Engineer: Which surface of the target, a PqqD family protein from an Acidobacteriota bacterium, does this antibody Fv cover? Here are the sequences.

Target: MMAEISVQGHGPSTRRIRQSAQVVSSQLGDAGVLVHLRTNRIFEVNATGLRIWELAGQGRTLAEMEDTLRGEFDVEPARLRTELLDLVSELSREGLLETEGEN

Starting Fv: VH: QVQLVQSGAEVKKPGASVKVSCKASGYTFEFSEMNWVRQAPGQGLEWMGLIVVYTGDTNYAQKLQGRVTMTTDTSTSTAYMELRSLRSDDTAVYYCARDIKDGTLAYWGQGTLVTVSS VL: DIQMTQSPSSLSASVGDRVTITCKASQNIGKYLGWYQQKPGKAPKRLIYSAKTLDSGVPSRFSGSGSGTEFTLTISNLQPEDFATYYCQQANSDPYTFGQGTKLEIK

Predicted complex (target, then binder):
Amino acid sequence: MMAEISVQGHGPSTRRIRQSAQVVSSQLGDAGVLVHLRTNRIFEVNATGLRIWELAGQGRTLAEMEDTLRGEFDVEPARLRTELLDLVSELSREGLLETEGEN
Amino acid sequence: QVQLVQSGAEVKKPGASVKVSCKASGYTFEFSEMNWVRQAPGQGLEWMGLIVVYTGDTNYAQKLQGRVTMTTDTSTSTAYMELRSLRSDDTAVYYCARDIKDGTLAYWGQGTLVTVSS
Amino acid sequence: DIQMTQSPSSLSASVGDRVTITCKASQNIGKYLGWYQQKPGKAPKRLIYSAKTLDSGVPSRFSGSGSGTEFTLTISNLQPEDFATYYCQQANSDPYTFGQGTKLEIK
Repeated sequence: MMAEISVQGHGPSTRRIRQSAQVVSSQLGDAGVLVHLRTNRIFEVNATGLRIWELAGQGRTLAEMEDTLRGEFDVEPARLRTELLDLVSELSREGLLETEGEN
Repeated sequence: QVQLVQSGAEVKKPGASVKVSCKASGYTFEFSEMNWVRQAPGQGLEWMGLIVVYTGDTNYAQKLQGRVTMTTDTSTSTAYMELRSLRSDDTAVYYCARDIKDGTLAYWGQGTLVTVSS
Repeated sequence: DIQMTQSPSSLSASVGDRVTITCKASQNIGKYLGWYQQKPGKAPKRLIYSAKTLDSGVPSRFSGSGSGTEFTLTISNLQPEDFATYYCQQANSDPYTFGQGTKLEIK
């Protein structure tokens, strides 16, 4: 039926994102600092980045995180998505975020 | 090492369809979006659209709406672009490209020549 | 749709020259502009993102400037490998339109 219809190339991912257990975070004003205890690397994040980090601690999918952020920030959807993906990719590459489960 | 490897060149007749593949490696494909850009011979670059891999949402250039479908297969880290009802002016090199940092296109596939002729 | 207008459309220059390519947006796009280089038969290569930031591995003789609606790519001390076609692209809002290109030819 045309009604099934959120026709998409591929359905939303069910894979959840979580914080690495080897990272500690501290809030500094509106911003945050993430420290990877194993590599001793230090990462600064702005207010948006700290919020992304917090949402990752709640076991959300990337789509759920994006939806929440869209409700909290008055920013163009495409801009928000680009910033979210850039940060998630960077934090994953550096071992601060992990994924779990299957698609 | 990020790589985007596309399927080979195709020759099509007007009215046919073409489906170009783009296999990604070196990054977490699911947490990304994939752009498609084409370039007619001797012409500039034309953005065709994108697909957000983790939602499946697509956004197509208005002139292609109704003729293009972009999909992904996360199990093989592959993006697809299908263009239907081909016309001679669809002859072009088709690129997949990944945006990083600010939405600009950091990594490009090698391109797929699609020739539409009678 | 945001139109991106490059000037000039083509340009002849000599090795060692300094050249400037301009890109104008029909709307304010902030800093969300990329510059690309393309050689015949090859995919485009990103040179600059966010208007002014050099991509990894791009020689420092390339620089970008501008914000809002007017942007400039400058190539100092032009080298033989710099003769190519250059494109700008806005990344502020979809559709992510390109300029029409500037062909840089050897004099």

Analyst: It covers a mostly helical face and a loop near the N-terminus. The heavy chain (HC) meets a hydrophobic patch around target L62, L85 and V88, while the light chain (LC) lies against target R79. Numbering is sequential along each chain, and residues without HC or LC are the target's. All structures and binding changes are computed from a model's view of each interface, not measured. Each variant is compared with the template, the best design so far.

Engineer: What happens with HC F31→Y and LC S93→G?

Analyst: The variant comes out far behind in the prediction, with no reliable pose. HC F31, in CDR-H1, rests against I17, L62, V88 and T99, where an added hydroxyl may be hard to bury. LC S93 only grazes E76, but glycine could loosen CDR-L3, so either may be responsible.

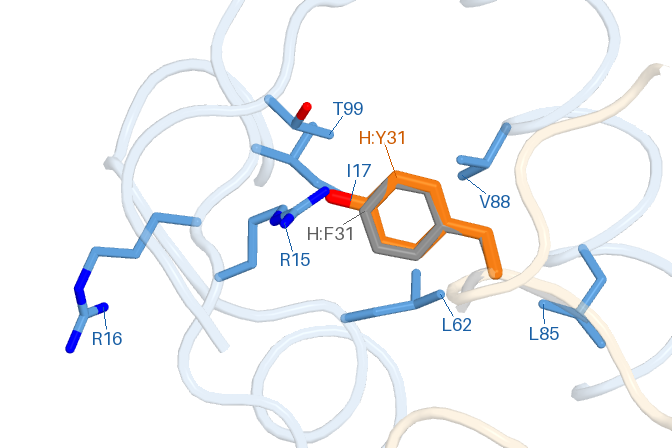
HC F31→Y overlaid on the template's pose near I17, L62, V88 and T99, with the old side chain gray, the new one orange and target residues blue. In every panel, a dashed line is a polar contact in that particular model; some don't hold up in repeat predictions, and the text doesn't count them.

Engineer: And HC S32→G with HC G56→Y?

Analyst: Predicted binding is about level, so the template stays. HC position 32 skims L85 either way. The CDR-H2 tyrosine lies against H10 and G11, where glycine hardly reached the loop, but brings no evident benefit.

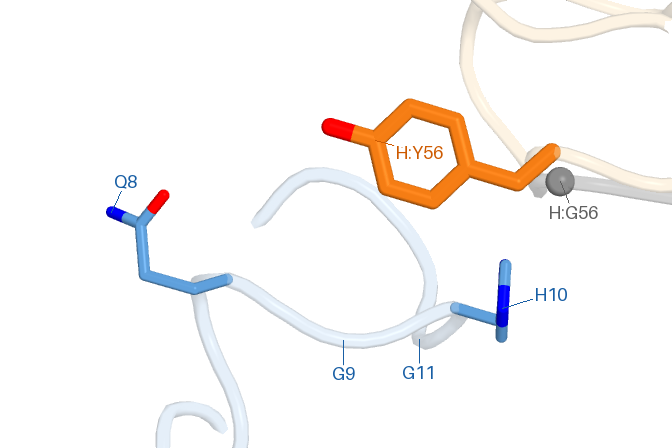
HC G56→Y beside target Q8, G9, H10 and G11.

Engineer: How about HC I51→V and HC Y54→L?

Analyst: That is a much poorer predicted binder, and the model cannot place it with confidence. HC I51 only brushes G9. HC Y54, however, contacts L62, A63, E66, R81 and L85, hydrogen-bonds to E66, and pairs its backbone with that of S13. Leucine has neither ring nor hydroxyl, making it the likelier cause.

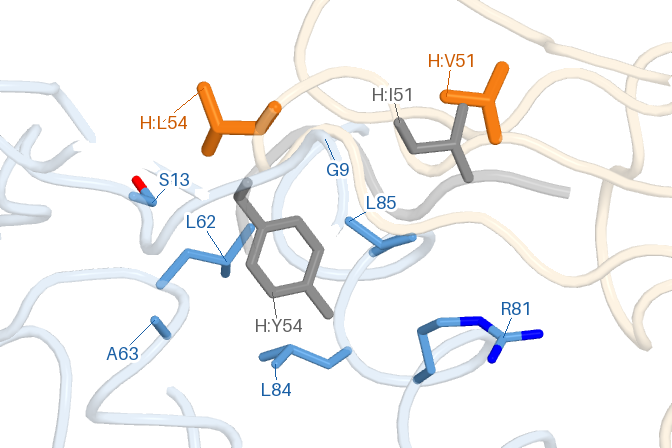
HC Y54→L and HC I51→V with target G9, S13, L62, A63, R81 and L85.

Engineer: What do HC L105→F and LC D94→E do?

Analyst: They come out ahead in the prediction and enter the template. LC D94 has no stable contact, whereas the longer glutamate reaches A78 and forms a salt bridge with R81. LC S93 settles against E76 and LC Y96 against A78, though HC K101 loses its backbone hydrogen bond to D86. HC position 105, in CDR-H3, makes no lasting contact either way, but could contribute indirectly.

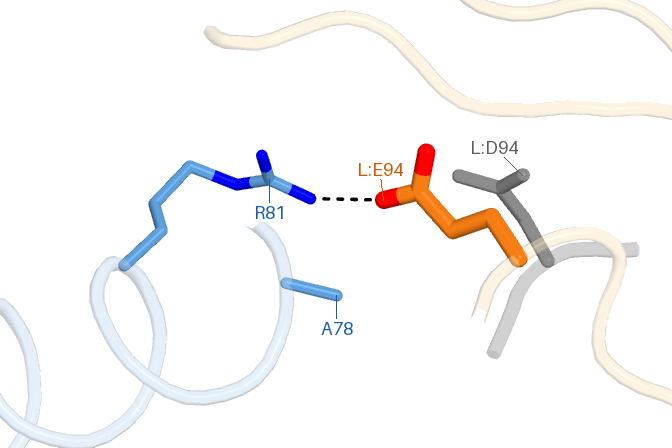
LC D94→E next to target A78 and R81.

Engineer: What about HC S32→W with HC K101→N?

Analyst: The pair falls far behind in the prediction, leaving the pose uncertain. The serine lightly touches L85, and the lysine T82 and D86. Tryptophan may be too bulky, or losing a positive charge near D86 may matter; the contacts don't decide it.

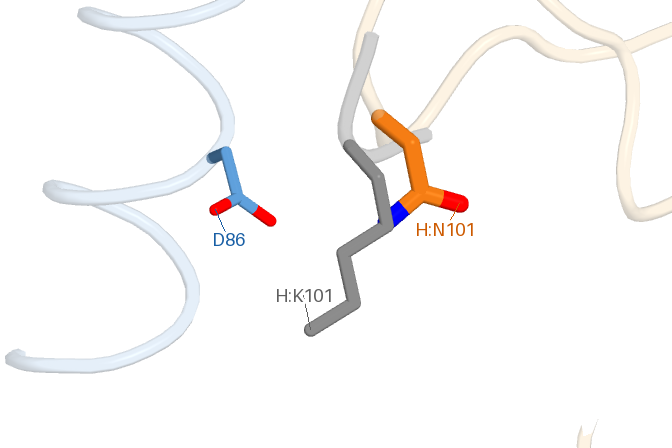
HC K101→N near target D86, overlaid on the template's pose.

Engineer: Take HC E30→D, HC F31→L, HC E33→P and HC Y54→E together.

Analyst: They make a far poorer predicted binder with no dependable pose. In the template, HC E30 forms a salt bridge with R15 and HC E33 with R81, while both aromatics cover the hydrophobic patch. This variant shortens one acid, removes the other, drops both rings and could put a negative charge beside E66. No single mutation can be blamed.

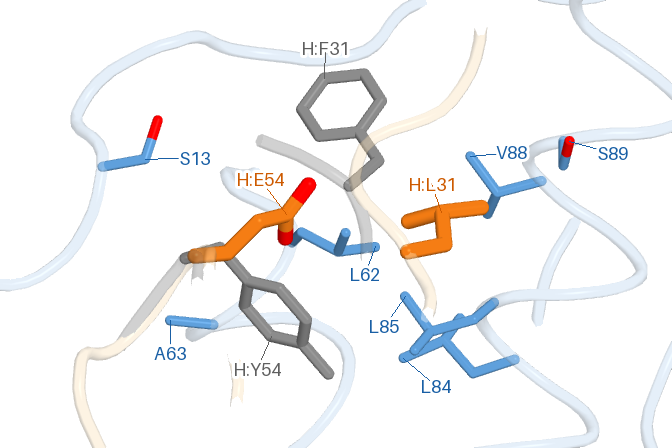
HC Y54→E and HC F31→L overlaid on the template's pose near S13, L62, A63, L85 and V88.

Engineer: Where do HC F31→V and LC N92→Y land?

Analyst: Ahead in the prediction, and both carry forward. Valine gives up I17 and T99 but keeps L62 and V88 and adds L85. The asparagine only grazed E76 and R79; tyrosine lies against both and hydrogen-bonds to R79 through its backbone. An aromatic ring is a plausible partner for arginine's flat, charged end. LC Y96 also trades its A78 contact for a hydrogen bond to R79.

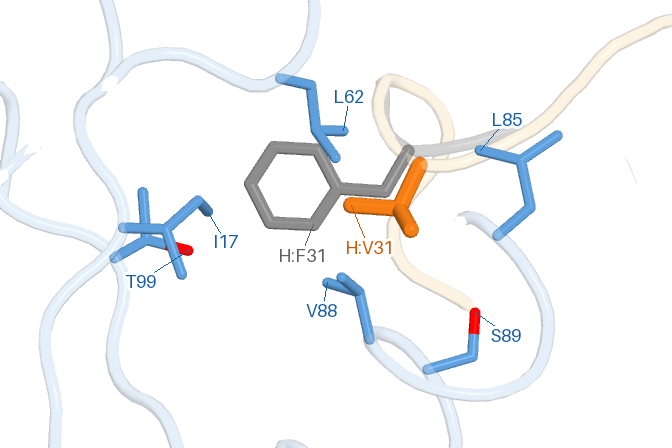
HC F31→V among target I17, L62, L85, V88 and T99.

Engineer: Suppose we pair the reversal, HC V31→F, with HC I100→L?

Analyst: The prediction hardly moves, and the template is unchanged. Phenylalanine regains I17 and T99 and gives up L85, while either residue at HC position 100 just brushes D86. That hints that the previous gain owes more to LC Y92 than to the valine.

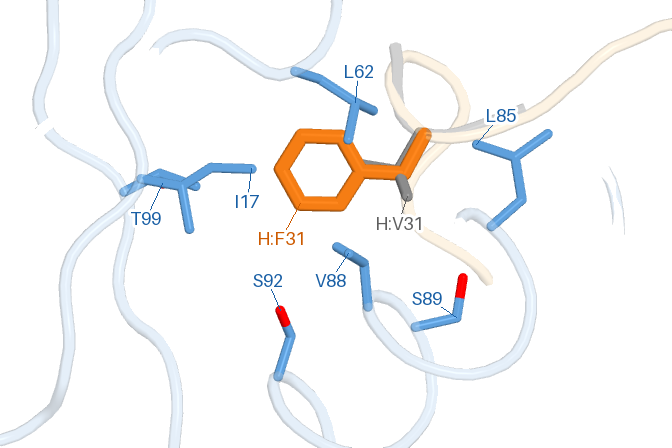
HC V31→F with target I17, L62, L85, V88 and T99.

Engineer: And HC E33→W plus HC V52→W?

Analyst: This variant is a much poorer predicted binder, without a trustworthy pose. Both original residues sit against R81, and HC E33 also touches L85. The tryptophans remove the acid that pairs with R81 and probably crowd the space around it.

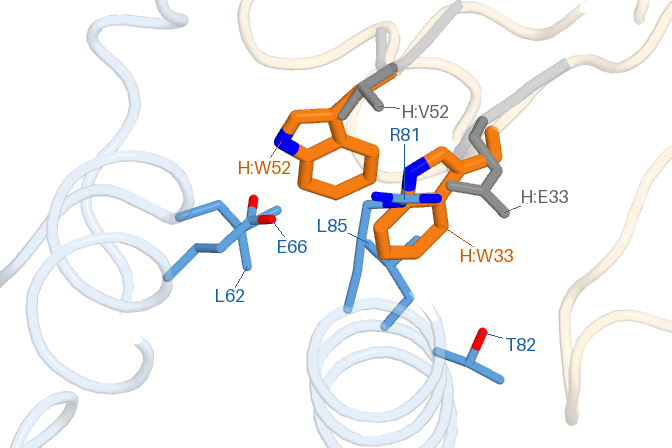
HC E33→W and HC V52→W overlaid on the template's pose near E66, R81, T82 and L85.

Engineer: What if HC V31→F comes with LC D55→E?

Analyst: It ties with the template in the prediction and is not kept. The ring contacts I17, L62 and T99, and LC position 55, in CDR-L2, has no steady contact with either acid. Again, the patch appears to accept valine or phenylalanine.

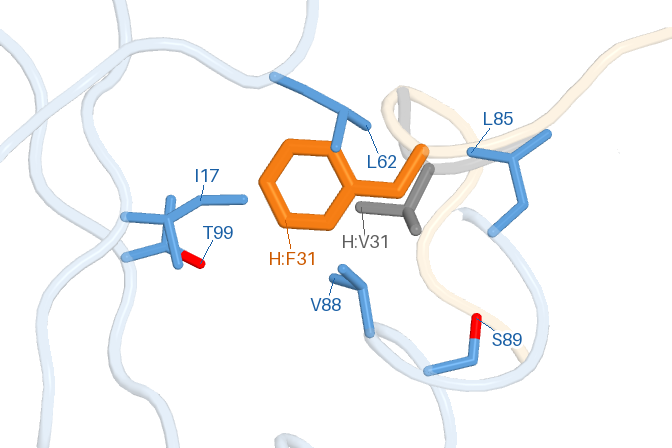
HC V31→F near target I17, L62, L85, V88 and T99.

Engineer: How do HC L50→D and HC T58→H fare?

Analyst: They come out far behind in the prediction. The aspartate forms a salt bridge with R81, which leucine only skimmed, and HC position 58 stays out of contact. HC K101 gains a hydrogen bond to D86 and LC Y32 one to R79, but R79 loses its hydrogen bonds to the backbones of HC D102, LC A91 and LC Y92. Since HC E33 and LC E94 already pair with R81, another acid may add little to offset that loss.

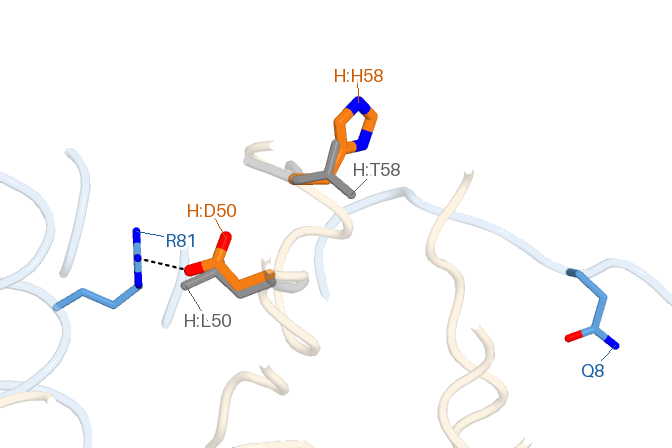
HC L50→D and HC T58→H with target Q8 and R81.

Engineer: Consider HC V31→F, HC K101→F, LC Y92→L and LC E94→L.

Analyst: That combination is a far poorer predicted binder, and no convincing pose emerges. HC F31 is tolerated in other variants, so suspicion falls on the rest. They remove the lysine near D86, the ring against E76 and R79, and an acid paired with R81, presenting hydrophobic groups to a charged surface.

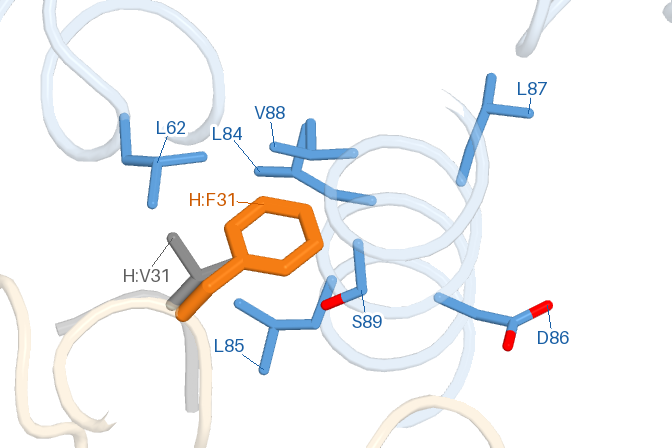
HC V31→F overlaid on the template's pose near L62, L85, V88 and S89.

Engineer: What comes of HC T28→I, HC D99→N, HC I100→L and LC E94→D?

Analyst: A better predicted binder, which becomes the template. HC I28 newly grazes S92 and T99, HC N99 brushes T82 as the aspartate did, and HC L100 skims S89 as well as D86. LC D94 loses A78 but now holds the R81 salt bridge, so glutamate's extra length seems unnecessary here. The HC K101 backbone hydrogen-bonds to D86 and LC S93 bonds to E76, while LC Y96 releases R79. Removing a CDR-H3 acid near this partly acidic helix might help, but no mutation is isolated.

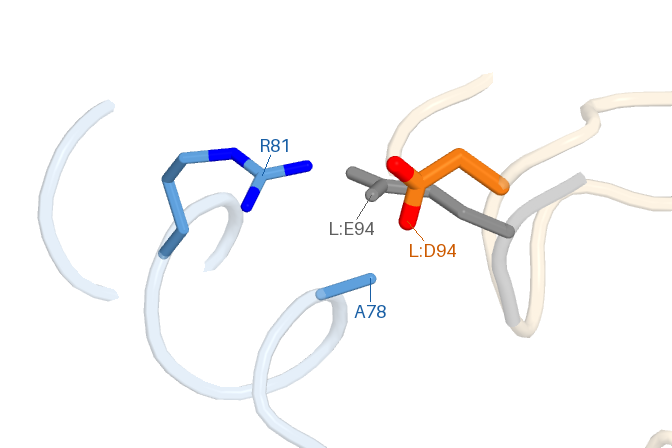
LC E94→D beside target A78 and R81.

Engineer: And HC S32→N with HC Y54→P?

Analyst: The variant trails far behind in the prediction, although asparagine gains a hydrogen bond to S89. Proline keeps the backbone bond to S13 and the L62 contact, but loses A63, L85 and the hydrogen bond to E66. That suggests the tyrosine's side chain matters beyond its backbone pairing.

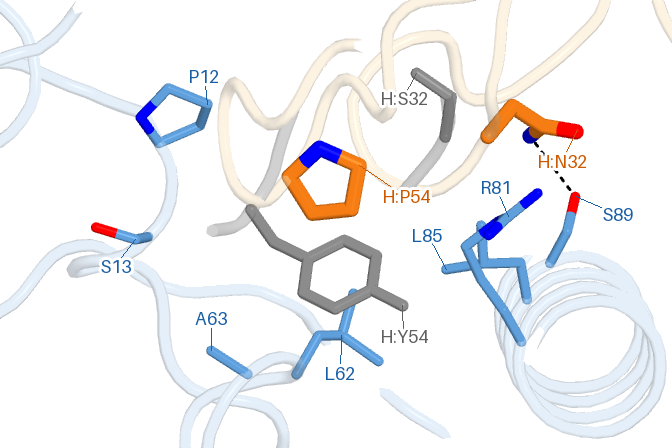
HC Y54→P and HC S32→N with target S13, L62, A63, L85 and S89.

Engineer: What about HC I51→V with HC G56→A?

Analyst: Predicted binding is essentially unchanged, so the template stands. HC position 51 makes no steady contact either way, and alanine adds one with H10. Tolerance of this valine points further to HC Y54→L as the cause of that earlier loss.

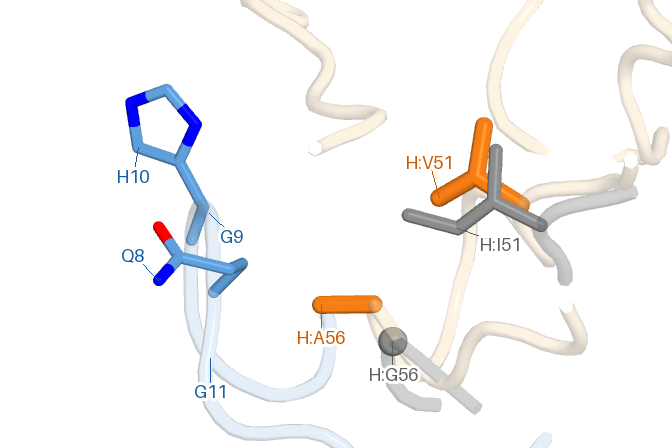
HC G56→A and HC I51→V near target Q8, G9, H10 and G11.

Engineer: How does HC L50→P with LC Y92→H compare?

Analyst: It is a poorer predicted binder. Histidine only grazes R79, where tyrosine covered both R79 and E76, and LC S93 loses its hydrogen bond to E76. Proline drops the light R81 contact and may distort the base of CDR-H2, so both could contribute.

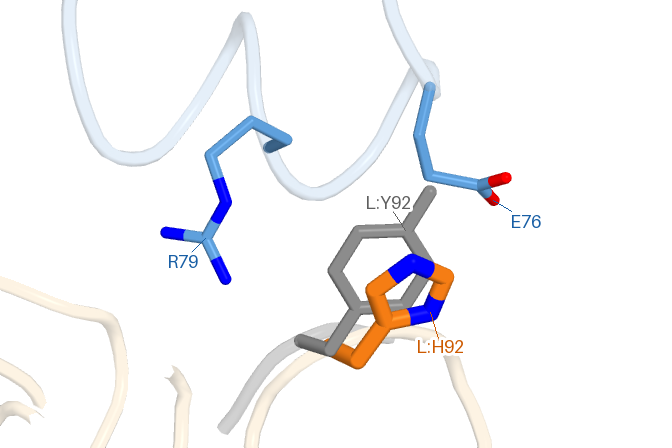
LC Y92→H with target E76 and R79.

Engineer: And HC Y54→N, HC T55→A, HC D102→W and LC Y96→R?

Analyst: They come out far behind in the prediction, and the pose shifts. Of the tyrosine's partners, asparagine keeps only L62, and alanine weakens the threonine's contact with A63. HC W102 contacts E83 and D86 instead of hydrogen-bonding to R79. LC Y96 touched A78 and hydrogen-bonded to R81; arginine puts a like charge beside R81, which probably repels it.

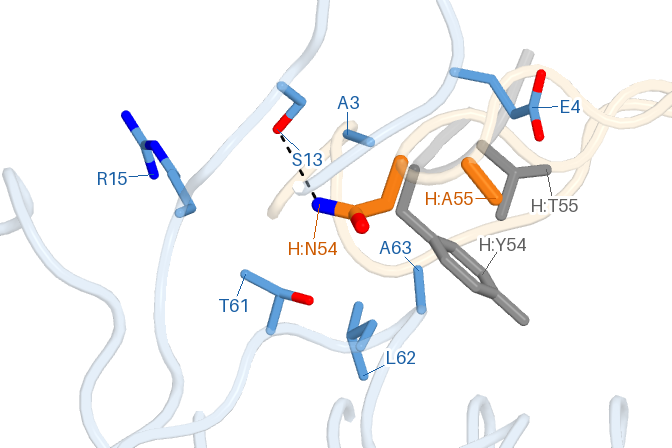
HC Y54→N and HC T55→A near target S13, R15, L62 and A63.

Engineer: Which design is best overall?

Analyst: The template carrying HC T28→I, HC F31→V, HC D99→N, HC I100→L, HC L105→F and LC N92→Y, with LC D94 restored. It is a far better predicted binder than the start, and its modelled interface is confident.

Final Fv: VH: QVQLVQSGAEVKKPGASVKVSCKASGYIFEVSEMNWVRQAPGQGLEWMGLIVVYTGDTNYAQKLQGRVTMTTDTSTSTAYMELRSLRSDDTAVYYCARNLKDGTFAYWGQGTLVTVSS VL: DIQMTQSPSSLSASVGDRVTITCKASQNIGKYLGWYQQKPGKAPKRLIYSAKTLDSGVPSRFSGSGSGTEFTLTISNLQPEDFATYYCQQAYSDPYTFGQGTKLEIK

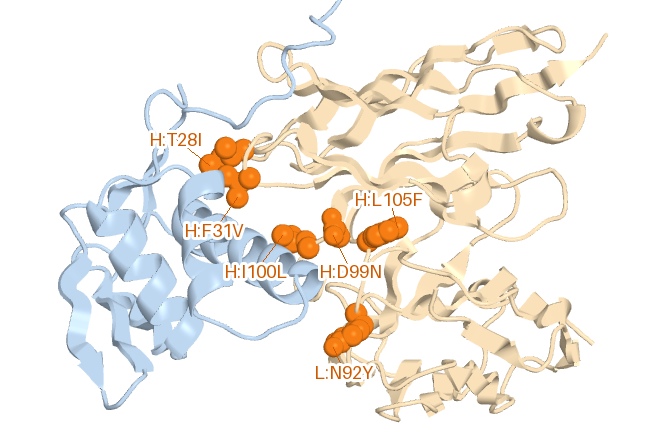
The whole final complex, with the target pale blue, the binder pale orange and side chains that differ from the start as orange spheres.

Engineer: So what does this target want from a binder?

Analyst: The predictions favor tyrosine at HC position 54, covering L62, A63 and L85 and hydrogen-bonding to E66, with a nonpolar valine or phenylalanine at HC position 31. They favor acids facing the arginines: HC E30 for R15, and HC E33 plus either acid at LC position 94 for R81, supported by HC V52 and LC Y96. R79 is best served by LC Y32 and LC Y92 alongside it and by backbone hydrogen bonds from HC D102 and LC A91. LC S93 bonds to E76, and the HC K101 backbone to D86.

Every variant replacing HC Y54, HC E33, HC L50 or HC K101 falls behind, though always with other mutations present. With that caveat, the predictions argue against tryptophan at HC positions 32, 33 and 52, positive charge beside R81, and any new contact that comes at the cost of the hydrogen bonds around R79.